# Side-chain replacements in an antibody Fv against J5585_09630

The starting design was an antibody Fv modelled against the putative regulatory protein J5585_09630 from Bacillota, possibly a single domain of it. All structures and binding effects described here were computed, not measured.

Target sequence: MKFIGIGYGSMVSGDRIIAVCSPESAPVKRMVSDAKDSGRLIDVTCGKKTKAVIVTDSDHIILSALSAESLSEKLDAAEE

Starting design: VH: EVKLVESGGDLVKPGGSLKLSCAASGFTSNNDLTSWVRQTPDKRLEWVATIGVGGESTYYPDSVKGRFTISRDNAKNTLYLQIDSLKSEDTAIYFCARTDVVIMTTYWGQGTSVTVSS VL: DIVMTQSPATLSVTPGDRVSLSCRASQTRLILLHWYQQKSHESPRLLIKFASESMSGIPSRFSGSGSGSDFTLSINSVEPEDVGVYYCQNFSLSNGTFGGGTKLEIK

In silico complex, binder last:
């Protein structure tokens, strides 16, 4: 199972990622709000601006300070 | 430029097996989810298998679990679906689909036809 | 175990009509709703991702809306080329179910 860094020493398994979304999208903002209200939000930004929202197959939503482009590069590098 | 081509569909008897292939060309990204989706004669679309970005985690609906096996060969840029213990309800056109998880662009092949009949 | 229910099953319209296609999920939690169009003898085409975000190259007459468990695909002025079947999907690794489809046809 391949793990990728999502900022500040945090990691997630690449195989559990469904989508990497823009934090600016209205539907994505609603998903974040709903996840926060139900205890499914994982904030790994360490107080920095959210640059990407990671959706996982366990219904958890992860806020990352890494851009979607940076996360895409990490996903590509993790492939054998 | 990118292309997905399914093959391996055939007419088979109940209880038989087939191995479907999906050959990919023109893709430059490794961050794709790859899936098999079938379309039954009544035009319903049914998801039947997914393999995760890393190529290790596999997922199936209960209706095919234990009978279907998704796999991929990165060296050949090919996705496979082994379909065993075939039933009449497995009759469908089988598509492969490939989705980049960052931009959500999804590509579909043209499908390969599987008919399960006595 | 998410069930996606689409209505109506068939929608017969006149060119220029504004139409709405309904999709309902059996739960409200984490629905990543996609809309597909499938024309005769073609593979499905993704129109709308995440309920409301149009894919590149999709005509502006198509729009998606909704949240929770209730979603709508709208076509604000139907054209003859829009004939086909429209599917909603909850996009997931382990629960990627499709609705039963809405057939759009011209009177």
């Amino acid at each position: 199972m391949k793990f990728i860094g999502i900022g500040y020493g945090s990691m997630v398994s690449g195989d559990r990622i469904i989508a990497v979304c823009s934090p600016e999208s209205a539907p994505v903002k609603r998903m974040v709000s709903d996840a926060k209200d139900s205890g499914r939000l994982i904030d790994v930004t360490c107080g920095k601006k959210t640059k990407a929202v990671i959706v996982t197959d366990s219904d958890h939503i992860i806020l990352s300070a890494l851009s979607a482009e940076s996360l895409s590069e990490k996903l590509d590098a993790a492939e054998e | 430029e990118v292309k997905l081509v399914e093959s391996g569909g055939d007419l088979v008897k109940p209880g038989g097996s087939l191995k479907l292939s999906c050959a990919a060309s023109g893709f430059t990204s490794n961050n794709d989810l790859t899936s098999w989706v079938r379309q039954t004669p009544d035009k319903r679309l049914e998801w039947v298998a997914t393999i995760g970005v890393g190529g290790e985690s596999t997922y199936y609906p209960d209706s095919v679990k234990g009978r279907f096996t998704i796999s991929r060969d990165n060296a050949k840029n090919t996705l496979y679906l082994q379909i065993d213990s075939l039933k009449s309800e497995d009759t469908a056109i089988y598509f492969c689909a490939r989705t980049d998880v960052v931009i959500m662009t999804t590509y579909w092949g043209q499908g390969t036809s599987v008919t399960v009949s006595s | 175990d998410i069930v996606m229910t689409q209505s109506p099953a068939t929608l017969s319209v006149t060119p220029g009509d504004r139409v709405s296609l309904s999709c309902r999920a059996s739960q409200t939690r984490l629905i990543l709703l996609h809309w597909y169009q499938q024309k005769s003898h073609e593979s499905p085409r993704l129109l709308i991702k995440f309920a409301s975000e149009s894919m590149s190259g999709i005509p502006s007459r198509f729009s998606g809306s909704g949240s929770g468990s209730d979603f709508t695909l709208s076509i604000n002025s139907v054209e003859p080329e829009d004939v086909g079947v429209y599917y909603c999907q909850n996009f997931s690794l382990s629960n990627g179910t499709f609705g039963g489809g809405t057939k759009l046809e011209i009177k």

Binder residues are marked HC (heavy chain) or LC (light chain) and numbered sequentially along each chain; unmarked residues belong to the target.

CDR-H3 lay against the target strand spanning Ile18 to Val20, where HC Val101 paired with the backbone of Val20. CDR-H1 and nearby framework residues met the helical stretch from Ser72 to Glu79, while CDR-H2 hydrogen-bonded to Asp15. The light chain covered Ile18, Cys21 and Met31 and reached the acidic Asp57 and Asp59. Each variant was made from, and compared with, the best design so far, termed the template.

(1) Under LC Ser52→Ala + LC Leu93→His, predicted affinity hardly moved. LC position 52, in CDR-L2, only grazed Pro27 with either side chain. In CDR-L3, leucine had packed against Arg16, Ile18 and Asp57, whereas histidine merely brushed the last two. New packing elsewhere, including HC Tyr59 against Asp57, may have compensated.

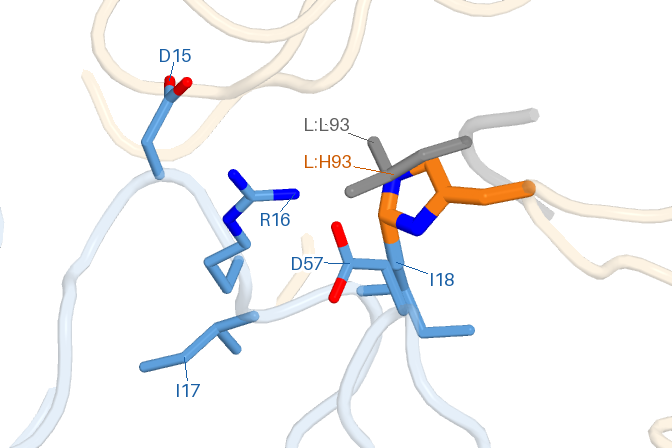
LC Leu93→His near Arg16, Ile18 and Asp57, with the old side chain gray, the new one orange and target residues blue. Throughout, dashed lines are the polar contacts of just the one model drawn; only those that persist from model to model count as bonds in the text.

(2) For HC Asn31→Asp + HC Val53→Ile, binding was expected to be far weaker than the template's. HC Asn31 had hydrogen-bonded to Ser72 and Asp76 and rested on Leu75; the HC Val53 backbone had bonded to Asp15. No reliable pose emerged. A carboxylate near Asp76 could be repelled, but the replacements were not separated.

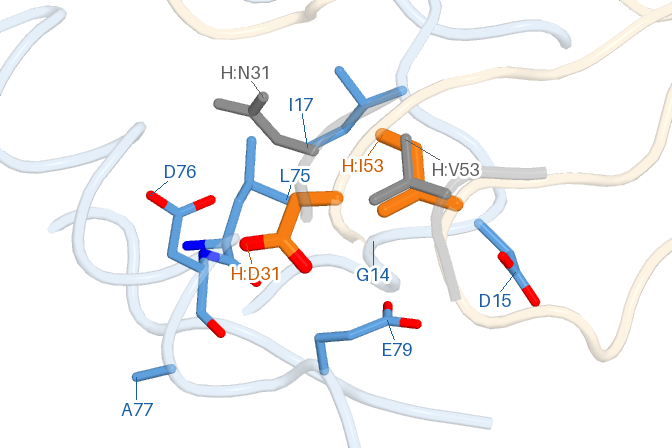
HC Asn31→Asp + HC Val53→Ile, laid onto the template's pose, with Asp15, Leu75 and Asp76.

(3) Introduced into the template, HC Val53→Asn + LC Leu93→Glu was a predicted setback for binding. HC Asn53 kept the backbone bond to Asp15. LC Glu93 gave up the leucine's packing and sat against Asp59, suggesting charge repulsion, although the salt bridge from HC Arg72 to Glu79 also disappeared.

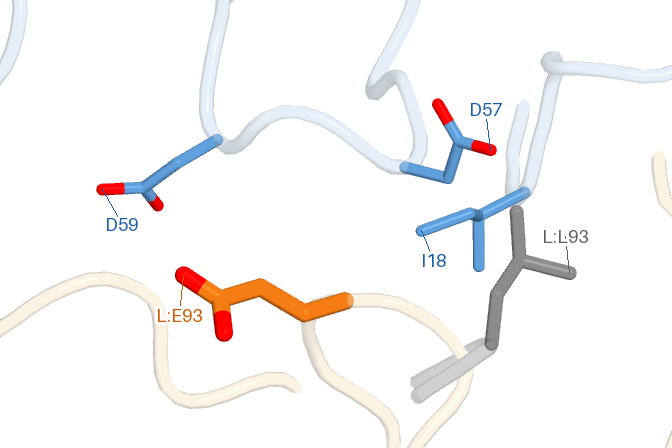
LC Leu93→Glu with Ile18, Asp57 and Asp59, the template laid onto the new pose.

(4) The affinity of the HC Ser29→Asn variant was estimated to be close to the template's. This CDR-H1 serine had hydrogen-bonded to Asp76, which asparagine scarcely reached, while LC Glu53 gained contact with Pro27. The serine's bond appeared dispensable.

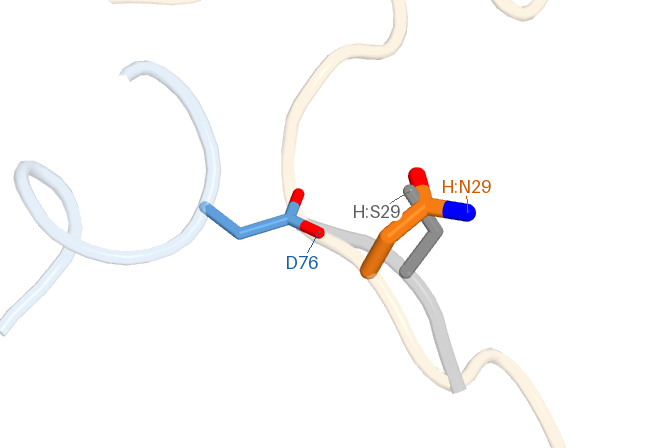
HC Ser29→Asn beside Asp76.

(5) When the binder took on HC Gly55→Thr, the computed result was essentially unchanged binding. This CDR-H2 position bonded to Asp15 through its backbone, as threonine still did. The HC Arg72 salt bridge to Glu79 was lost without evident cost.

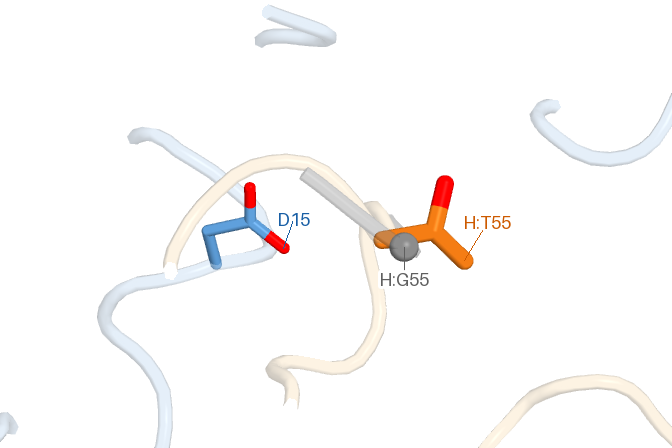
HC Gly55→Thr beside Asp15.

(6) Under HC Asn30→Ser, modelled affinity stayed about level. The CDR-H1 backbone bond to Asp76 persisted, and the hydroxyl added its own. That gain perhaps balanced losses at Glu79, namely the asparagine's packing and a hydrogen bond from HC Asn74.

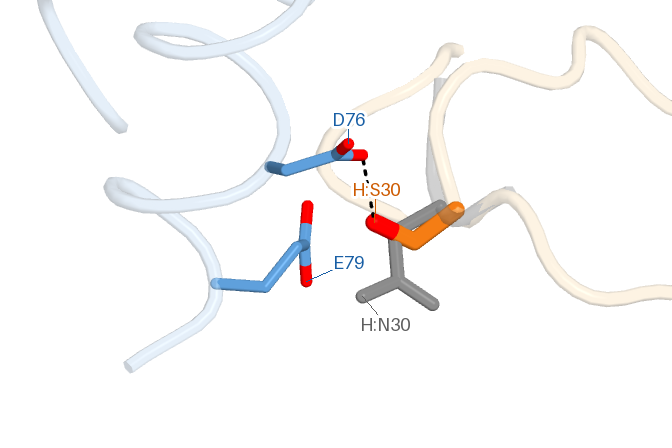
HC Asn30→Ser with Asp76 and Glu79.

(7) For LC Phe50→Ser, binding was expected to be weaker than the template's. The CDR-L2 ring had covered Ala19 and Cys21. The variant could not be placed with confidence, but a small polar side chain would probably leave that nonpolar patch exposed.

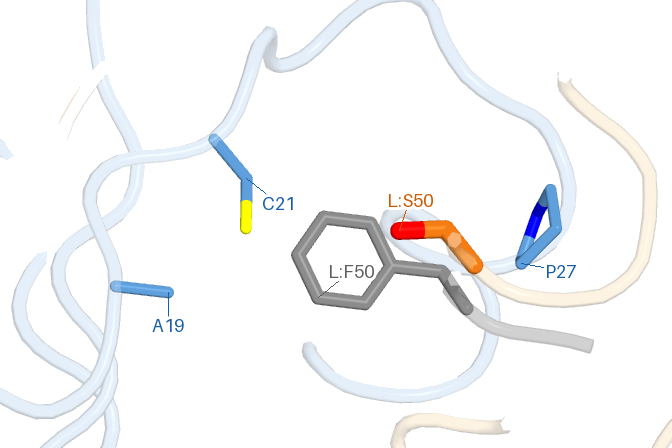
LC Phe50→Ser with Ala19, Cys21 and Pro27.

(8) LC Ser52→Phe was a large setback for predicted binding. The serine had only skimmed Pro27, and the variant's pose was uncertain. Since alanine was tolerated in variant 1, the site may lack room for an aromatic ring.

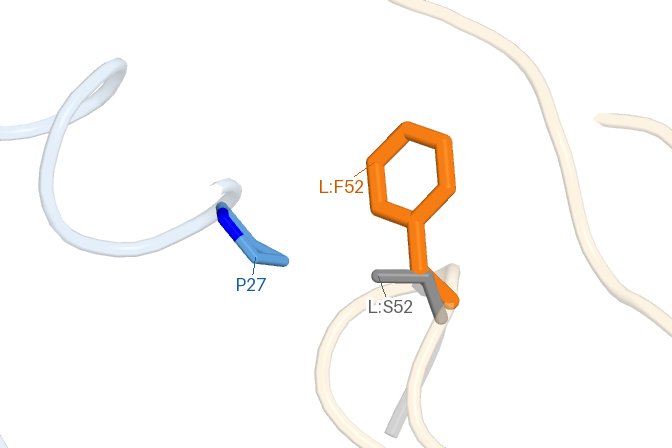
LC Ser52→Phe beside Pro27.

(9) The affinity of the HC Ser29→Lys variant was estimated to be higher than the template's. Lysine lay against Asp76 in place of the serine's hydrogen bond. LC Glu53 gained contact with Pro27, but had also done so without benefit in variant 4. Positive charge beside an acidic helix was thus a likelier explanation, although no salt bridge was seen. This variant became the template.

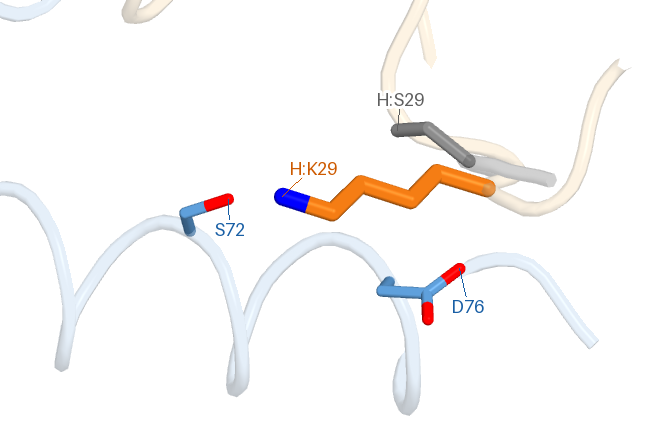
HC Ser29→Lys with Ser72 and Asp76.

(10) When the binder took on LC Glu53→Ser, the predicted result was weakened binding. The CDR-L2 glutamate had hydrogen-bonded to Ser25 and leaned on Pro27. Serine, presumably too short, made no lasting contact with the target.

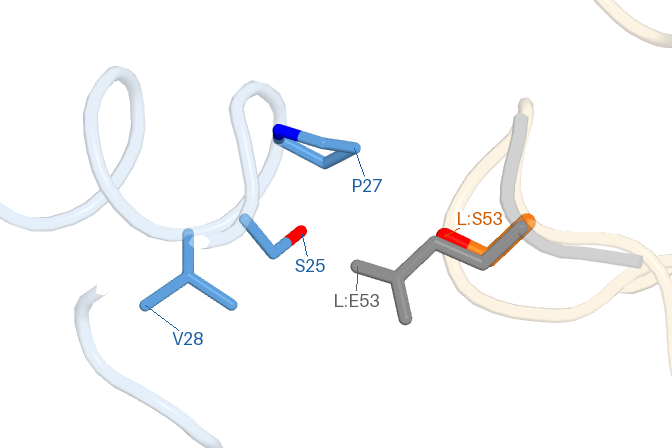
LC Glu53→Ser with Ser25, Pro27 and Val28.

(11) Under HC Met104→Phe, computed affinity barely shifted. Both side chains packed from CDR-H3 onto Ala19, and LC Phe50 regained contact there. Either hydrophobic residue seemed adequate for covering the alanine.

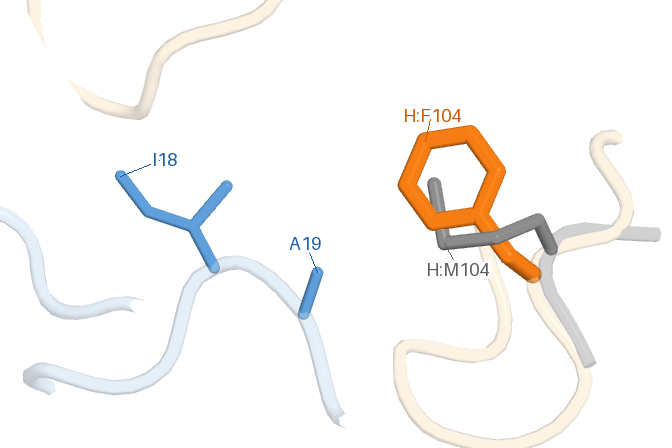
HC Met104→Phe with Ile18 and Ala19.

(12) For HC Asn31→Leu + HC Gly52→Tyr, expected binding was far weaker than the template's. No dependable pose was obtained. Leucine could not reproduce the asparagine's hydrogen bond to Ser72, and tyrosine may have crowded CDR-H2 where glycine had just touched Asp15. Either could have been responsible.

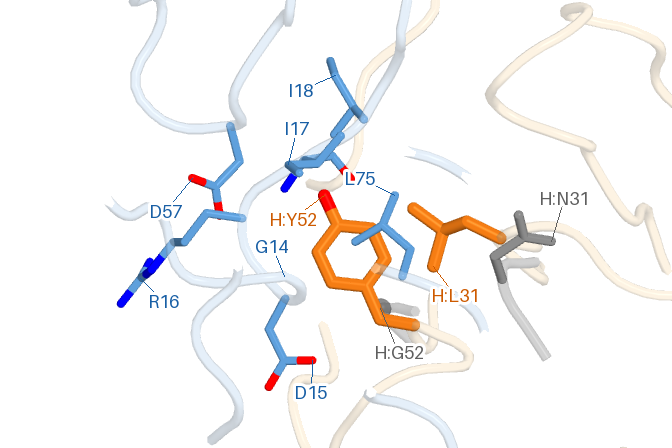
HC Asn31→Leu + HC Gly52→Tyr with Asp15, Ile18, Asp57 and Leu75.

(13) Introduced together, LC Arg29→Ile + LC Leu93→Gln improved predicted binding. The CDR-L1 arginine had formed a salt bridge with Asp59 but lain near the like-charged Arg40; isoleucine had no persistent contact. LC Gln93 left the leucine's site to rest on Ser58 and bond to Asp59 through its backbone, while HC Leu33 gained packing on Ile18. Relieved repulsion and a better polar match may both have contributed. Both replacements entered the template.

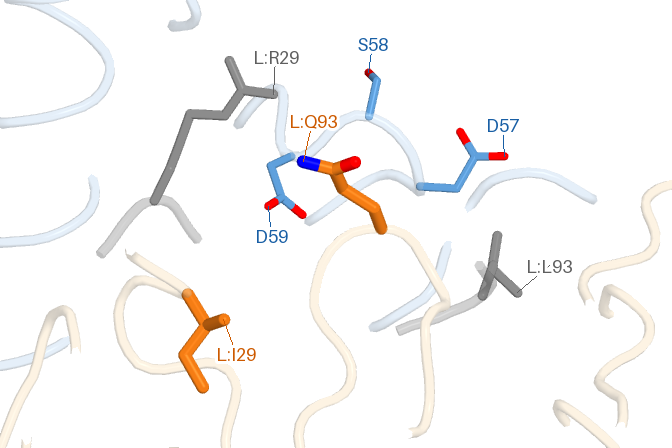
LC Arg29→Ile + LC Leu93→Gln with Asp57, Ser58 and Asp59, the earlier binder laid onto the new pose.

(14) The affinity of the LC Gln93→Leu variant was estimated to be lower than the template's. Leucine kept the backbone bond to Asp59 but packed there instead of on Ser58, and LC Ser92 lost its hydrogen bond to Asp59. This reversion indicated that glutamine itself mattered, perhaps because a neutral amide suited the acidic surroundings.

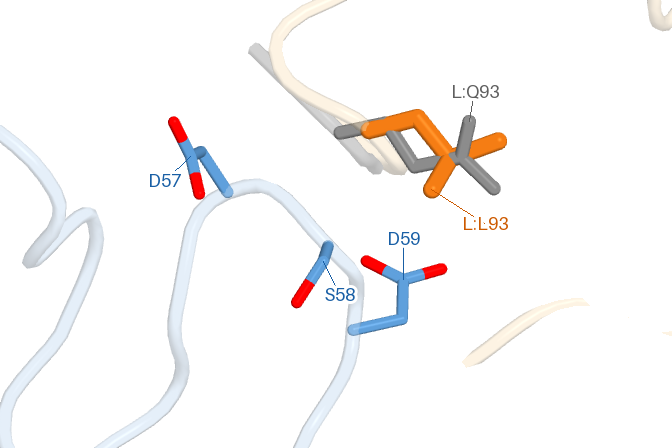
LC Gln93→Leu with Asp57, Ser58 and Asp59.

(15) When the binder took on HC Val101→Phe, modelled binding declined. The ring spread from Ile17 through Val20 and onto Leu75, but the backbone pairing with Val20 vanished, as did HC Val102 packing there and polar contacts to Asp76 and Glu79. Broader contact apparently did not repay disturbing CDR-H3 on the strand.

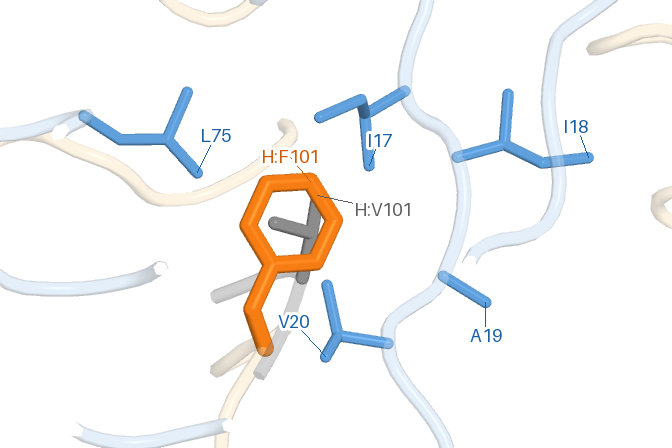
HC Val101→Phe with Ile17 through Val20 and Leu75.

(16) Under HC Gly52→Ala + HC Ser57→Arg + LC Leu30→Trp + LC Phe91→Leu, predicted affinity moved upward. HC Ala52 packed against Asp15, which glycine had hardly reached. HC Arg57 lost the serine's side-chain bond to Asp15 but kept the backbone one and formed a salt bridge with target Asp57, despite lying against Arg16. In CDR-L1, LC Trp30 exchanged Met31 for Ser38, Arg40 and Asp59, while LC position 91 remained marginal to Ile18. No replacement could be credited individually, and all were retained.

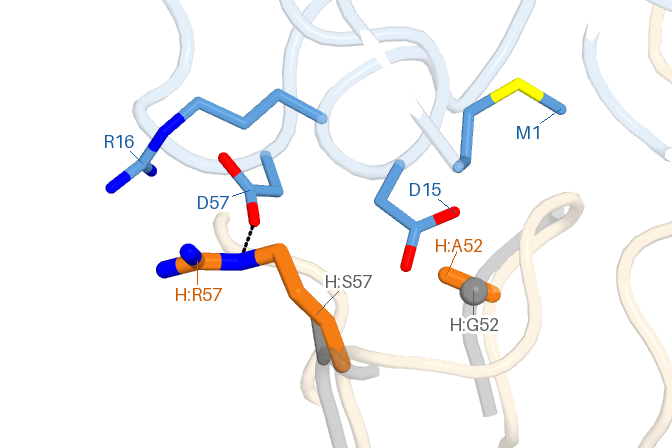
HC Gly52→Ala + HC Ser57→Arg with target Met1, Asp15, Arg16 and Asp57.

Variant 16 was the best overall, combining the replacements of variants 9, 13 and 16. Its predicted binding far exceeded that of the starting design, with moderate confidence in the modelled interface.

Final design: VH: EVKLVESGGDLVKPGGSLKLSCAASGFTKNNDLTSWVRQTPDKRLEWVATIAVGGERTYYPDSVKGRFTISRDNAKNTLYLQIDSLKSEDTAIYFCARTDVVIMTTYWGQGTSVTVSS VL: DIVMTQSPATLSVTPGDRVSLSCRASQTIWILLHWYQQKSHESPRLLIKFASESMSGIPSRFSGSGSGSDFTLSINSVEPEDVGVYYCQNLSQSNGTFGGGTKLEIK

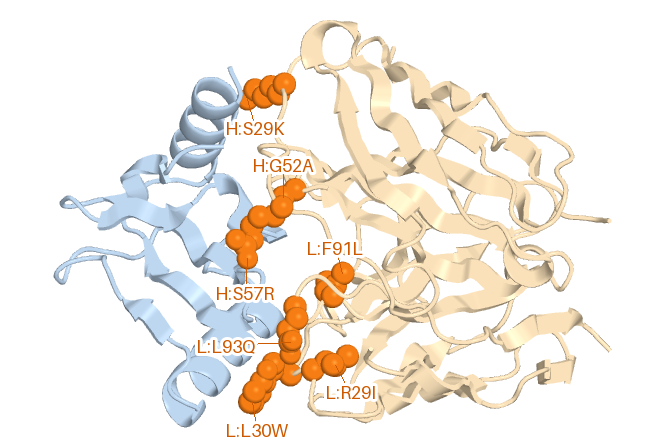
The final complex, with the target pale blue, the binder pale orange and side chains differing from the start as orange spheres.

The predictions favored a hydrophobic center on the Ile18 to Cys21 strand: compact HC Val101 preserving the backbone pairing, methionine or phenylalanine at HC 104, and aromatic LC Phe50. Around it, they favored positive or neutral polar residues facing the target's acids, namely HC Lys29 and HC Asn31 near Asp76 and LC Gln93 near Asp59, with LC Glu53 reaching Ser25. HC Ala52, HC Arg57, LC Ile29 and LC Trp30 were supported only in combinations. The predictions disfavored bulky rings at HC 101 and LC 52 and shortening LC 50 or LC 53 to serine. Less certainly, because the replacements came in pairs, they also disfavored tyrosine at HC 52 and new carboxylates beside Asp59 or Asp76.